Mutating a nanobody against a YCII-related protein

The target is a bacterial YCII-related domain-containing protein: MYVAIFFQDLPGTAARRQAVVSEHRKYMEARSSQVLAAGATFTDDGKAVKGGSYVISVASMEEARAFVDNDPFTKAGLRAFVTIQPWIKAVFDGQFNIPTDDSPLYASSVA

The starting nanobody binder, numbered sequentially rather than by an antibody scheme: QVQLVESGGGLVQAGGSLRLSCAASGFTISNDLAAWYRQAPGKEREWVAAINASGSQTKYADSVKGRFTISRDNAKNTVYLQMNSLKPEDTAVYYCYVLGSAEYWGQGTQVTVSA

A model of the two together, with the target as the first chain:
Amino acid sequence: MYVAIFFQDLPGTAARRQAVVSEHRKYMEARSSQVLAAGATFTDDGKAVKGGSYVISVASMEEARAFVDNDPFTKAGLRAFVTIQPWIKAVFDGQFNIPTDDSPLYASSVA
Amino acid sequence: QVQLVESGGGLVQAGGSLRLSCAASGFTISNDLAAWYRQAPGKEREWVAAINASGSQTKYADSVKGRFTISRDNAKNTVYLQMNSLKPEDTAVYYCYVLGSAEYWGQGTQVTVSA
Repeated sequence: MYVAIFFQDLPGTAARRQAVVSEHRKYMEARSSQVLAAGATFTDDGKAVKGGSYVISVASMEEARAFVDNDPFTKAGLRAFVTIQPWIKAVFDGQFNIPTDDSPLYASSVA
Repeated sequence: QVQLVESGGGLVQAGGSLRLSCAASGFTISNDLAAWYRQAPGKEREWVAAINASGSQTKYADSVKGRFTISRDNAKNTVYLQMNSLKPEDTAVYYCYVLGSAEYWGQGTQVTVSA
């Protein structure tokens, strides 16, 4: 299953983030086969990190939570608030992946 | 003119309470994470509390858990810090912080807790 994860990071933590970024990079590289997308989010002026987002492939919501909890950024206390939700890959990298307009999830969102 | 203005600081005896306010002007904070920081003399600025945009989730530093409460009133464009059971080690300048389109800091308000 796919899971979308959104982070709001604790403000004023740039030095703490820098201290663990190498461990975080290694963590994400080791798990890159299950990461569909990951990135940092910024203020509109691009000068400060607000948090980030992941889309990952996991077997369960419990595995999604473990992925977040074992992240060196989480362990360093950077994540103020986290949202974890099941996600459907409707369009990715310009590819339309919904089988038909009568898919139960798609039909429910338009009905 | 964009600014954050803190108020409600002062001198209080140990065990007492204060309520800090942070009013935003020139921008709307209802979609933004807000936080309180503090800086004691000769120490680095430290995080105290954070609140998400809706006010539904809060987080606290271990040193203030159970004593301090962060809240917000988005209709008044204001963030609050209720400080109860104050200790001399809570003496600091308290800064309001908002993380929106940019980072915004208030000017600070002095809190002094006497033994």

All structures and outcomes here are computed predictions, untested by experiment.

Q: The starting binder is our first baseline. Its A50 rests against target F81, Y97 against target P11, and G100's backbone hydrogen-bonds to target K50. What do A50Y, Y97L and G100W do to binding?

A: Predicted binding is greatly reduced, so the baseline stays. No reliable complex emerges. Large rings replacing two tiny residues may crowd the interface.

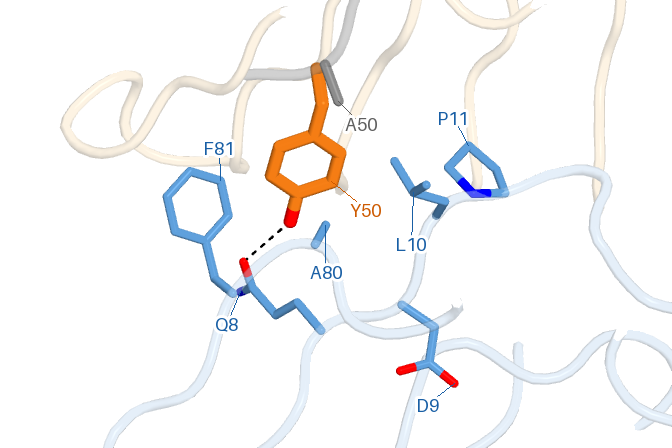
A50Y near target P11 and F81, with the old side chain gray, the new one orange and target residues blue. Here and below, any dashes link polar atoms that lie close in one sampled model; the text follows the consensus of the predictions, so the two can differ.

Q: Binder N52 touches target F81, while L99 and G100 meet target K50. Would binding be better or worse after N52D, L99G and G100A?

A: Better, in the prediction, and all three enter the baseline. D52 still touches F81, G99 takes over the backbone hydrogen bond to K50, and A100 only grazes the target. Binder D32 gains a salt bridge with K50, perhaps because removing the leucine lets the opposite charges meet.

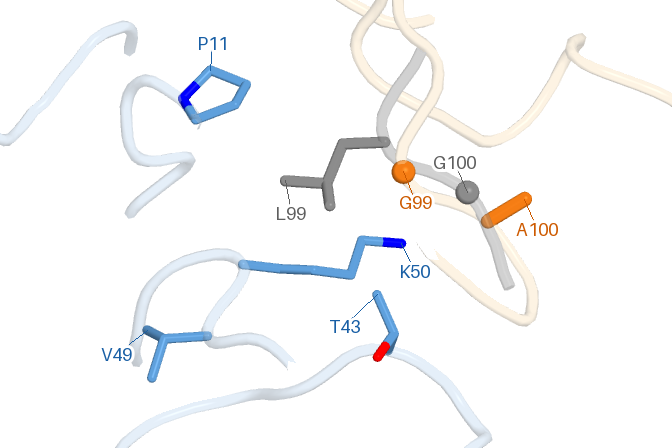
L99G and G100A beside target T43 and K50.

Q: Binder L33 lies against target P11 and F81, A50 started out against F81, and A100 brushes target T43, D44 and K50. Could L33N, A50E and A100K tighten the hold?

A: No, the predicted hold is far looser, and we keep the baseline. The binder has no dependable placement. Polar and charged groups may sit poorly against the nonpolar P11 and F81 rings.

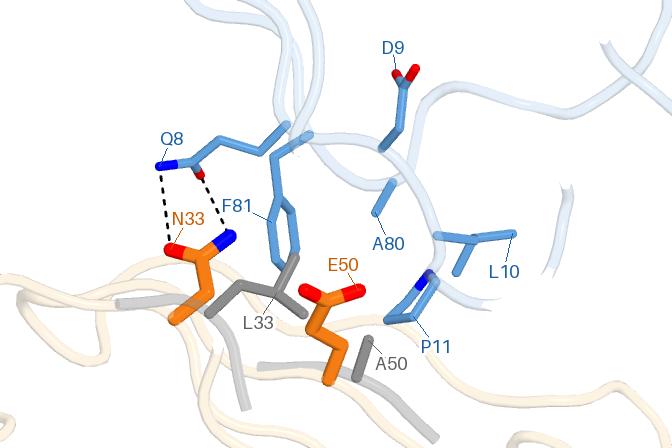
L33N and A50E near target P11 and F81.

Q: Binder I51 grazes target F81. K59 hydrogen-bonds to target R79's backbone and touches target A80 and F81, while S101 pairs backbones with target D44 and D45. What's the outcome of I51P, K59R and S101T?

A: A large predicted reduction, leaving the baseline unchanged. The complex cannot be placed confidently. Proline lacks a backbone NH and could disrupt the strand leading into CDR2, the second binding loop.

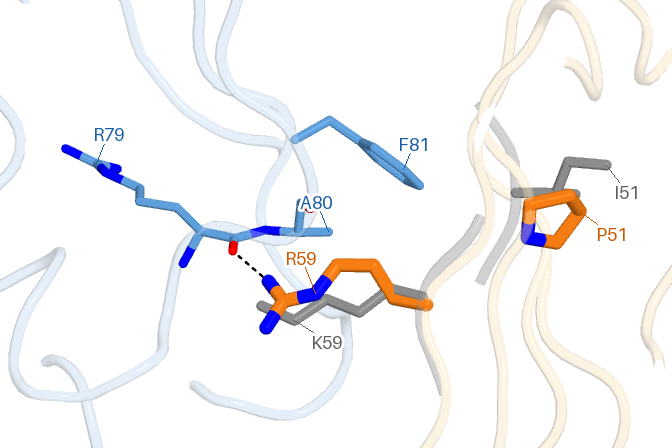
K59R and I51P near target R79, A80 and F81.

Q: Binder Y97 touches target P11, G99 bonds to target K50, and S101 to the backbone of target D44 and D45. How do Y97R, G99R and S101L affect binding?

A: Predicted binding is reduced, and none is kept. R97 still meets P11, but R99 merely brushes P11 and target T43. L101 has no stable contact, and binder E103 leaves target A48. Losing the backbone bonds probably loosens CDR3, the third loop.

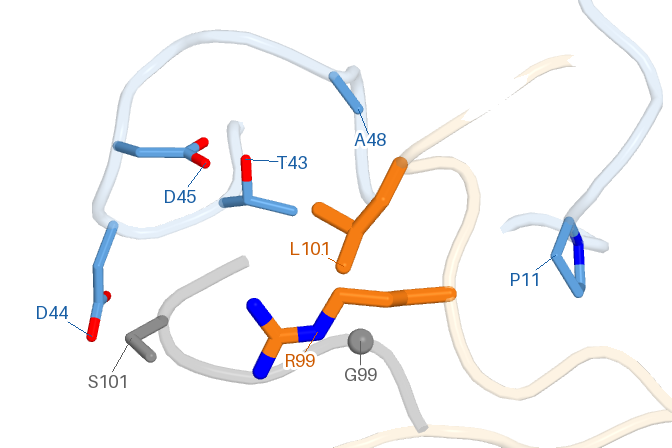
G99R and S101L near target P11, T43, D44 and D45.

Q: Binder I51 skims target F81, K59 bonds to target R79's backbone, and Y97 sits on target P11. Better or worse after I51T, K59Q and Y97F?

A: Worse, by prediction, so the baseline stands. T51 and F97 touch what their predecessors did. Q59 still meets F81 but bonds to target A80's backbone instead, suggesting that the shorter, neutral glutamine is an imperfect substitute.

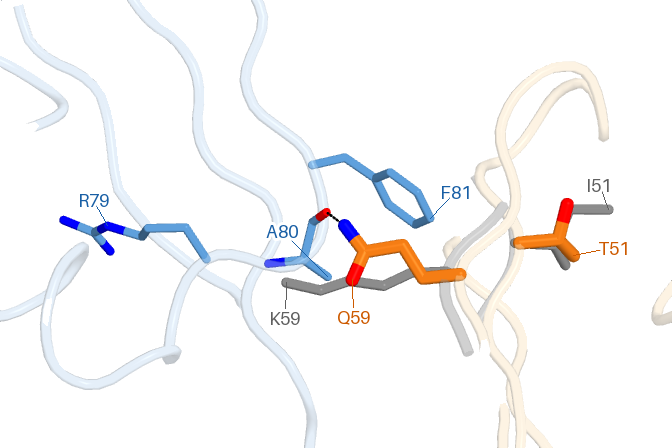
K59Q and I51T near target R79, A80 and F81.

Q: Binder D52 rests on target F81, T58 hardly reaches it, and S101 pairs with target D44 and D45. Could D52G, T58I and S101A give a tighter hold?

A: No, a looser one is predicted, and all three are dropped. A101 keeps the backbone bonds, which evidently need no serine hydroxyl, and I58 remains peripheral. G52 only grazes F81 and target Q8, so the missing side chain may be the cost.

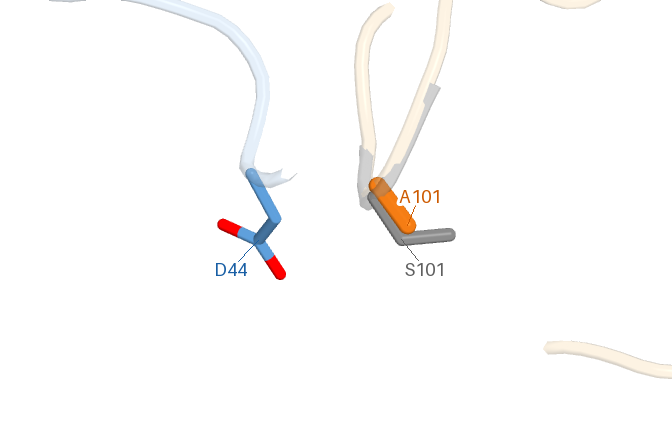
S101A beside target D44.

Q: Binder Q57 and K59 both touch target F81, K59 also bonds to target R79, and E103 meets target A48. What comes of Q57D, K59N and E103I?

A: A steep predicted reduction, with no trustworthy arrangement, so the baseline holds. Shortening two side chains around F81 may leave its ring poorly covered.

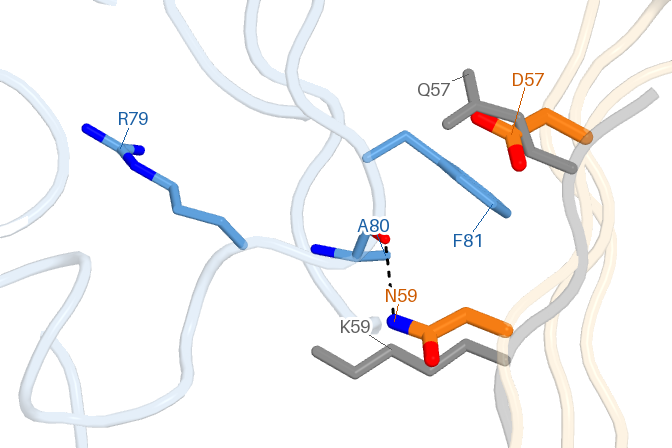
K59N and Q57D near target R79, A80 and F81.

Q: Binder D52 touches target F81, K59 spans target R79 to F81, and S101 pairs with target D44 and D45. What do D52E, K59R and S101T mean for binding?

A: Reduced binding is predicted, and the baseline stays. E52 and R59 preserve the old contacts, but T101 bonds only to D45, a possible reason. K59R and S101T do allow a defined complex here, which casts suspicion on I51P in the earlier design containing them.

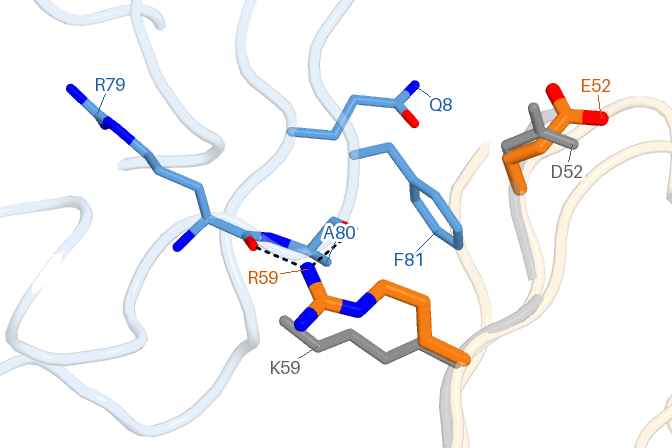
K59R and D52E near target R79, A80 and F81.

Q: Binder L33 touches target P11 and F81, T58 grazes F81, and Y97 meets P11. Would L33P, T58M and Y97K bind better or worse?

A: Neither, predicted binding is similar, and the baseline is retained. The binder shifts: P33 meets target Q8 and P11, K97 stays on P11, and M58 remains marginal. Hydrogen bonds form from binder N31 to target K50, A53 to target Q8, and K59 to target A80. These may offset the loss of K59's bond to target R79, G99's to K50, and binder Y37's packing on P11.

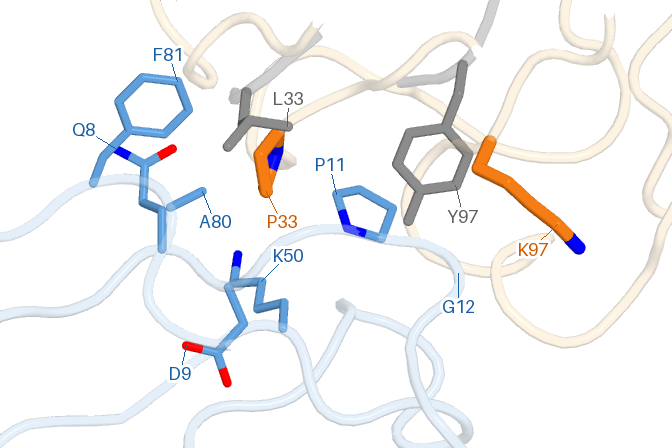
L33P and Y97K near target Q8, P11 and F81.

Q: Binder Y97 lies on target P11, G99 bonds to target K50, and S101 pairs with target D44 and D45. Could Y97I, G99N and S101N tighten the hold?

A: Yes, the predicted hold is tighter, and this becomes the baseline. I97 keeps P11 and N99 leans on K50, though N101 has no consistent contact. Binder N31 bonds to K50, L33 reaches target Q8, and W105 reaches target G12, while Y37 and E103 lose packing on target P11 and A48. The smaller isoleucine may let the P11 loop settle closer, but no mutation is isolated.

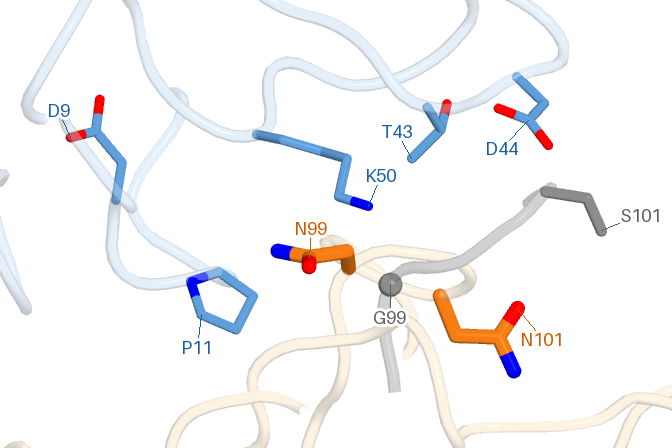
G99N and S101N near target D44 and K50.

Q: Binder A34 has no lasting target contact, T58 skims target F81, and A102 touches target P11. What's the outcome of A34V, T58V and A102S?

A: A predicted improvement, and all three join the baseline. The valines add no direct contact, but S102 hydrogen-bonds to target D45, plausibly steadying CDR3. Binder I97 gains target G12, N99 shifts its packing from target K50 to P11 and T43, and N31 loses its K50 bond. In this complex, N99 also hydrogen-bonds to target V49 and K50, and N101 pairs backbones with target D44 and D45.

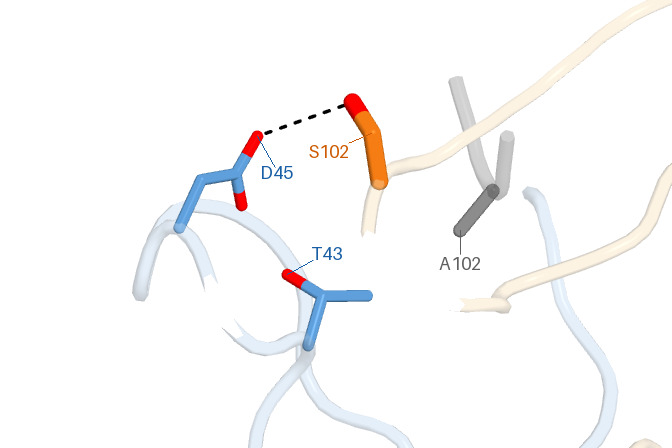
A102S near target T43 and D45, with the old binder laid onto the new pose.

Q: Binder L33 touches target Q8, P11 and F81, N101 pairs with target D44 and D45, and S102 bonds to D45. How do L33Q, N101H and S102Y affect binding?

A: Predicted binding falls sharply, so none is kept. Q33 retains its neighbors and adds a bond to target D9's backbone. However, H101 bonds to D45 without the backbone pairing, Y102 finds no steady partner, and binder N99 and E103 lose contacts. A dislodged CDR3 probably outweighs the new bond.

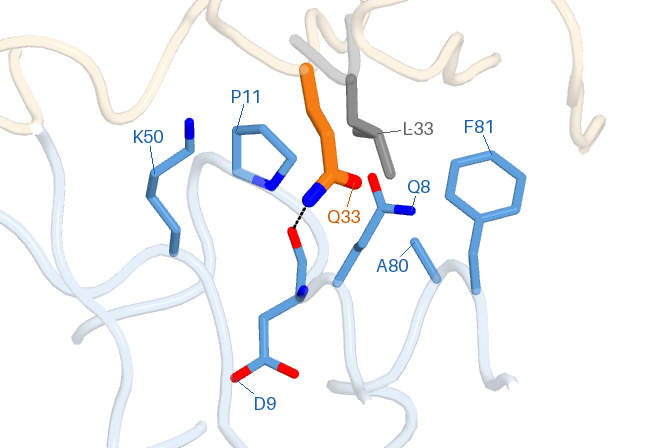
L33Q among target Q8, D9, P11 and F81.

Q: Binder L33 meets target Q8, P11 and F81, V58 grazes F81, and E103 rests on target A48. Better or worse after L33V, V58I and E103L?

A: Worse, as modelled, and the baseline stays. V33 loses P11, I58 remains peripheral, and L103 only brushes target T43 and A48. Binder K59 and N99 gain contacts, but valine seems too short to bridge P11 and F81.

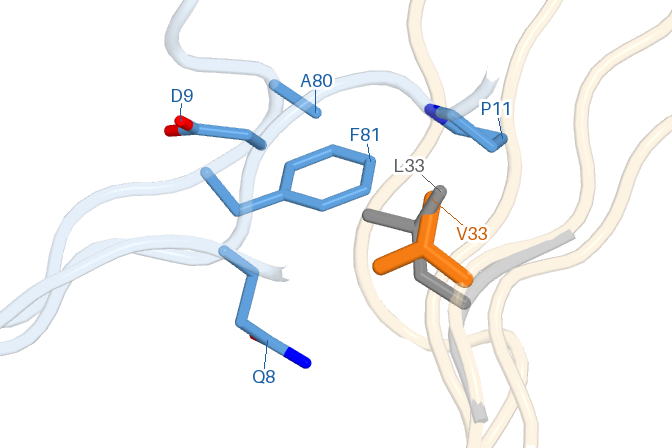
L33V near target Q8, P11 and F81.

Q: Binder L33 and A35 both press on target P11, which V98 just reaches. Could L33W, A35L and V98N strengthen the hold?

A: No, a far looser hold is predicted, and we keep the baseline. No convincing complex forms, possibly because two enlarged side chains fill the space P11 needs.

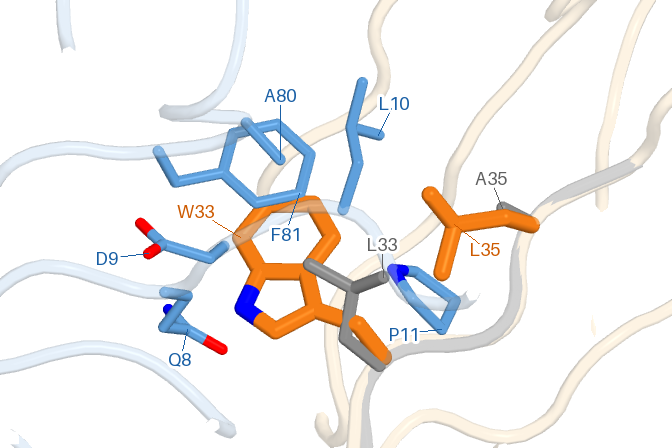
L33W and A35L near target P11 and F81, with the variant laid onto the earlier design's pose.

Q: Binder L33 touches target Q8, P11 and F81, and V58 skims F81. N99 touches target P11 and T43 and bonds to target V49 and K50. What comes of L33F, V58T and N99W?

A: A large predicted reduction, so the baseline is unchanged. The binder's position is unresolved. Either new aromatic ring could crowd P11.

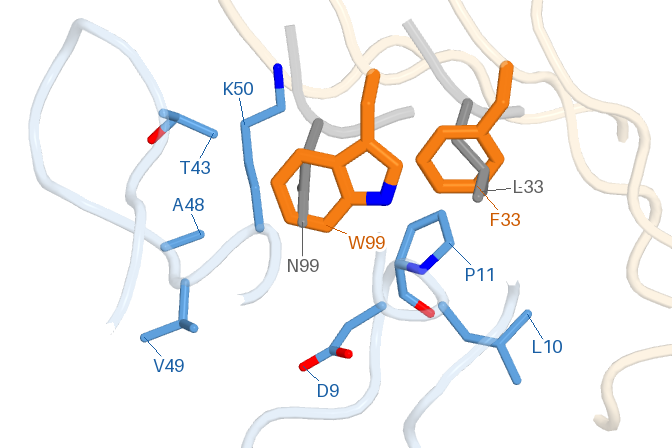
N99W and L33F near target P11, T43, V49 and K50.

Q: Binder D32 forms a salt bridge with target K50, L33 touches target Q8, P11 and F81, and I97 covers target P11 and G12. What do D32F, L33N and I97V do to binding?

A: Predicted binding is much reduced, and all are discarded. F32 barely reaches K50, N33 bonds to Q8 but loses P11, and V97 loses G12. Binder K59, N99 and E103 also shed contacts. Losing both the charge pair and nonpolar cover is a likely cause.

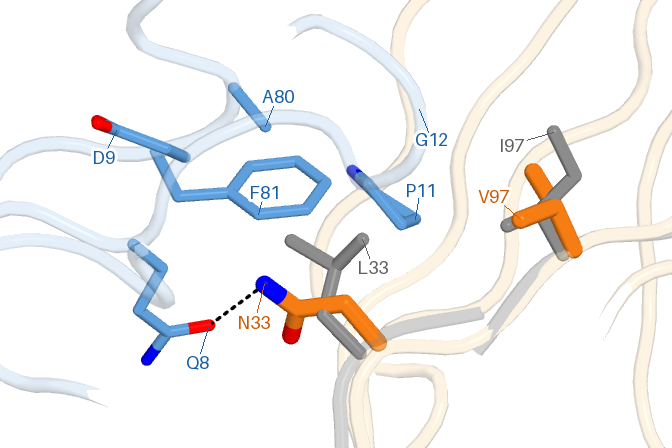
L33N and I97V near target Q8, P11, G12 and F81.

Q: Binder D52 rests on target F81, V58 grazes it, and N99 bonds to target V49 and K50. Would D52N, V58T and N99W bind better or worse?

A: Far worse, in the prediction, so the baseline stays. N52 and T58 keep the old contacts. W99 spreads across target L10, P11, T43, A48, V49 and K50 and bonds to target D9's backbone. Yet the V49 and K50 bonds vanish, and binder I97, N101 and E103 lose packing. The big ring appears to displace its neighbors.

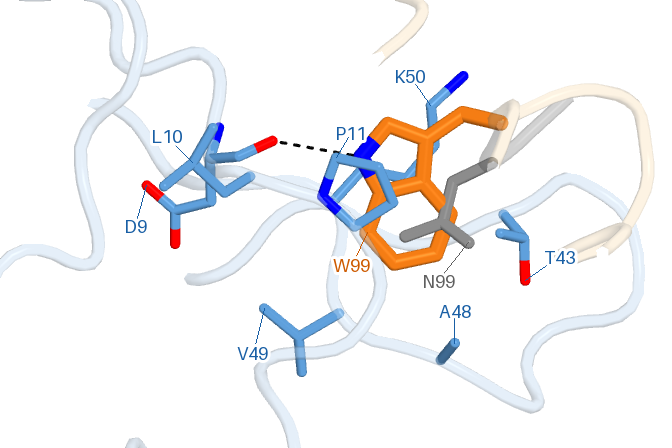
N99W among target D9, P11, T43, V49 and K50.

The best design carries A34V, N52D, T58V, Y97I, L99N, G100A, S101N and A102S. It has a confidently modelled interface and is predicted to bind far better than the start: QVQLVESGGGLVQAGGSLRLSCAASGFTISNDLVAWYRQAPGKEREWVAAIDASGSQVKYADSVKGRFTISRDNAKNTVYLQMNSLKPEDTAVYYCIVNANSEYWGQGTQVTVSA

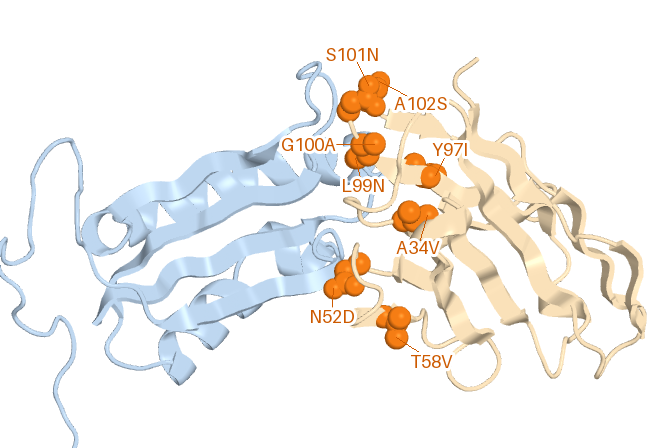
The final complex, with the target pale blue, the binder pale orange and side chains that differ from the start as orange spheres.

So what does this target want? Mutations came in groups, so individual preferences are inferences. The predictions favor moderate, nonpolar cover for target P11 and G12: binder L33, I97 and a small A35, flanked by framework Y37, W47 and W105. Target F81 suits a rim of binder L33, D52, Q57 and K59, with the long lysine reaching target R79's backbone.

On the polar side, the predictions favor an acid at binder 32 for target K50, a compact hydrogen-bonding residue at 99, a backbone at 101 that pairs with target D44 and D45, a small hydroxyl at 102 for D45, and E103 against target A48. They argue against bulky rings at binder 33, 99 and 102, enlarging 35 or 50, proline at 51, and shortening the side chains around F81. Extra contacts tend not to pay when they displace the CDR3 backbone bonds.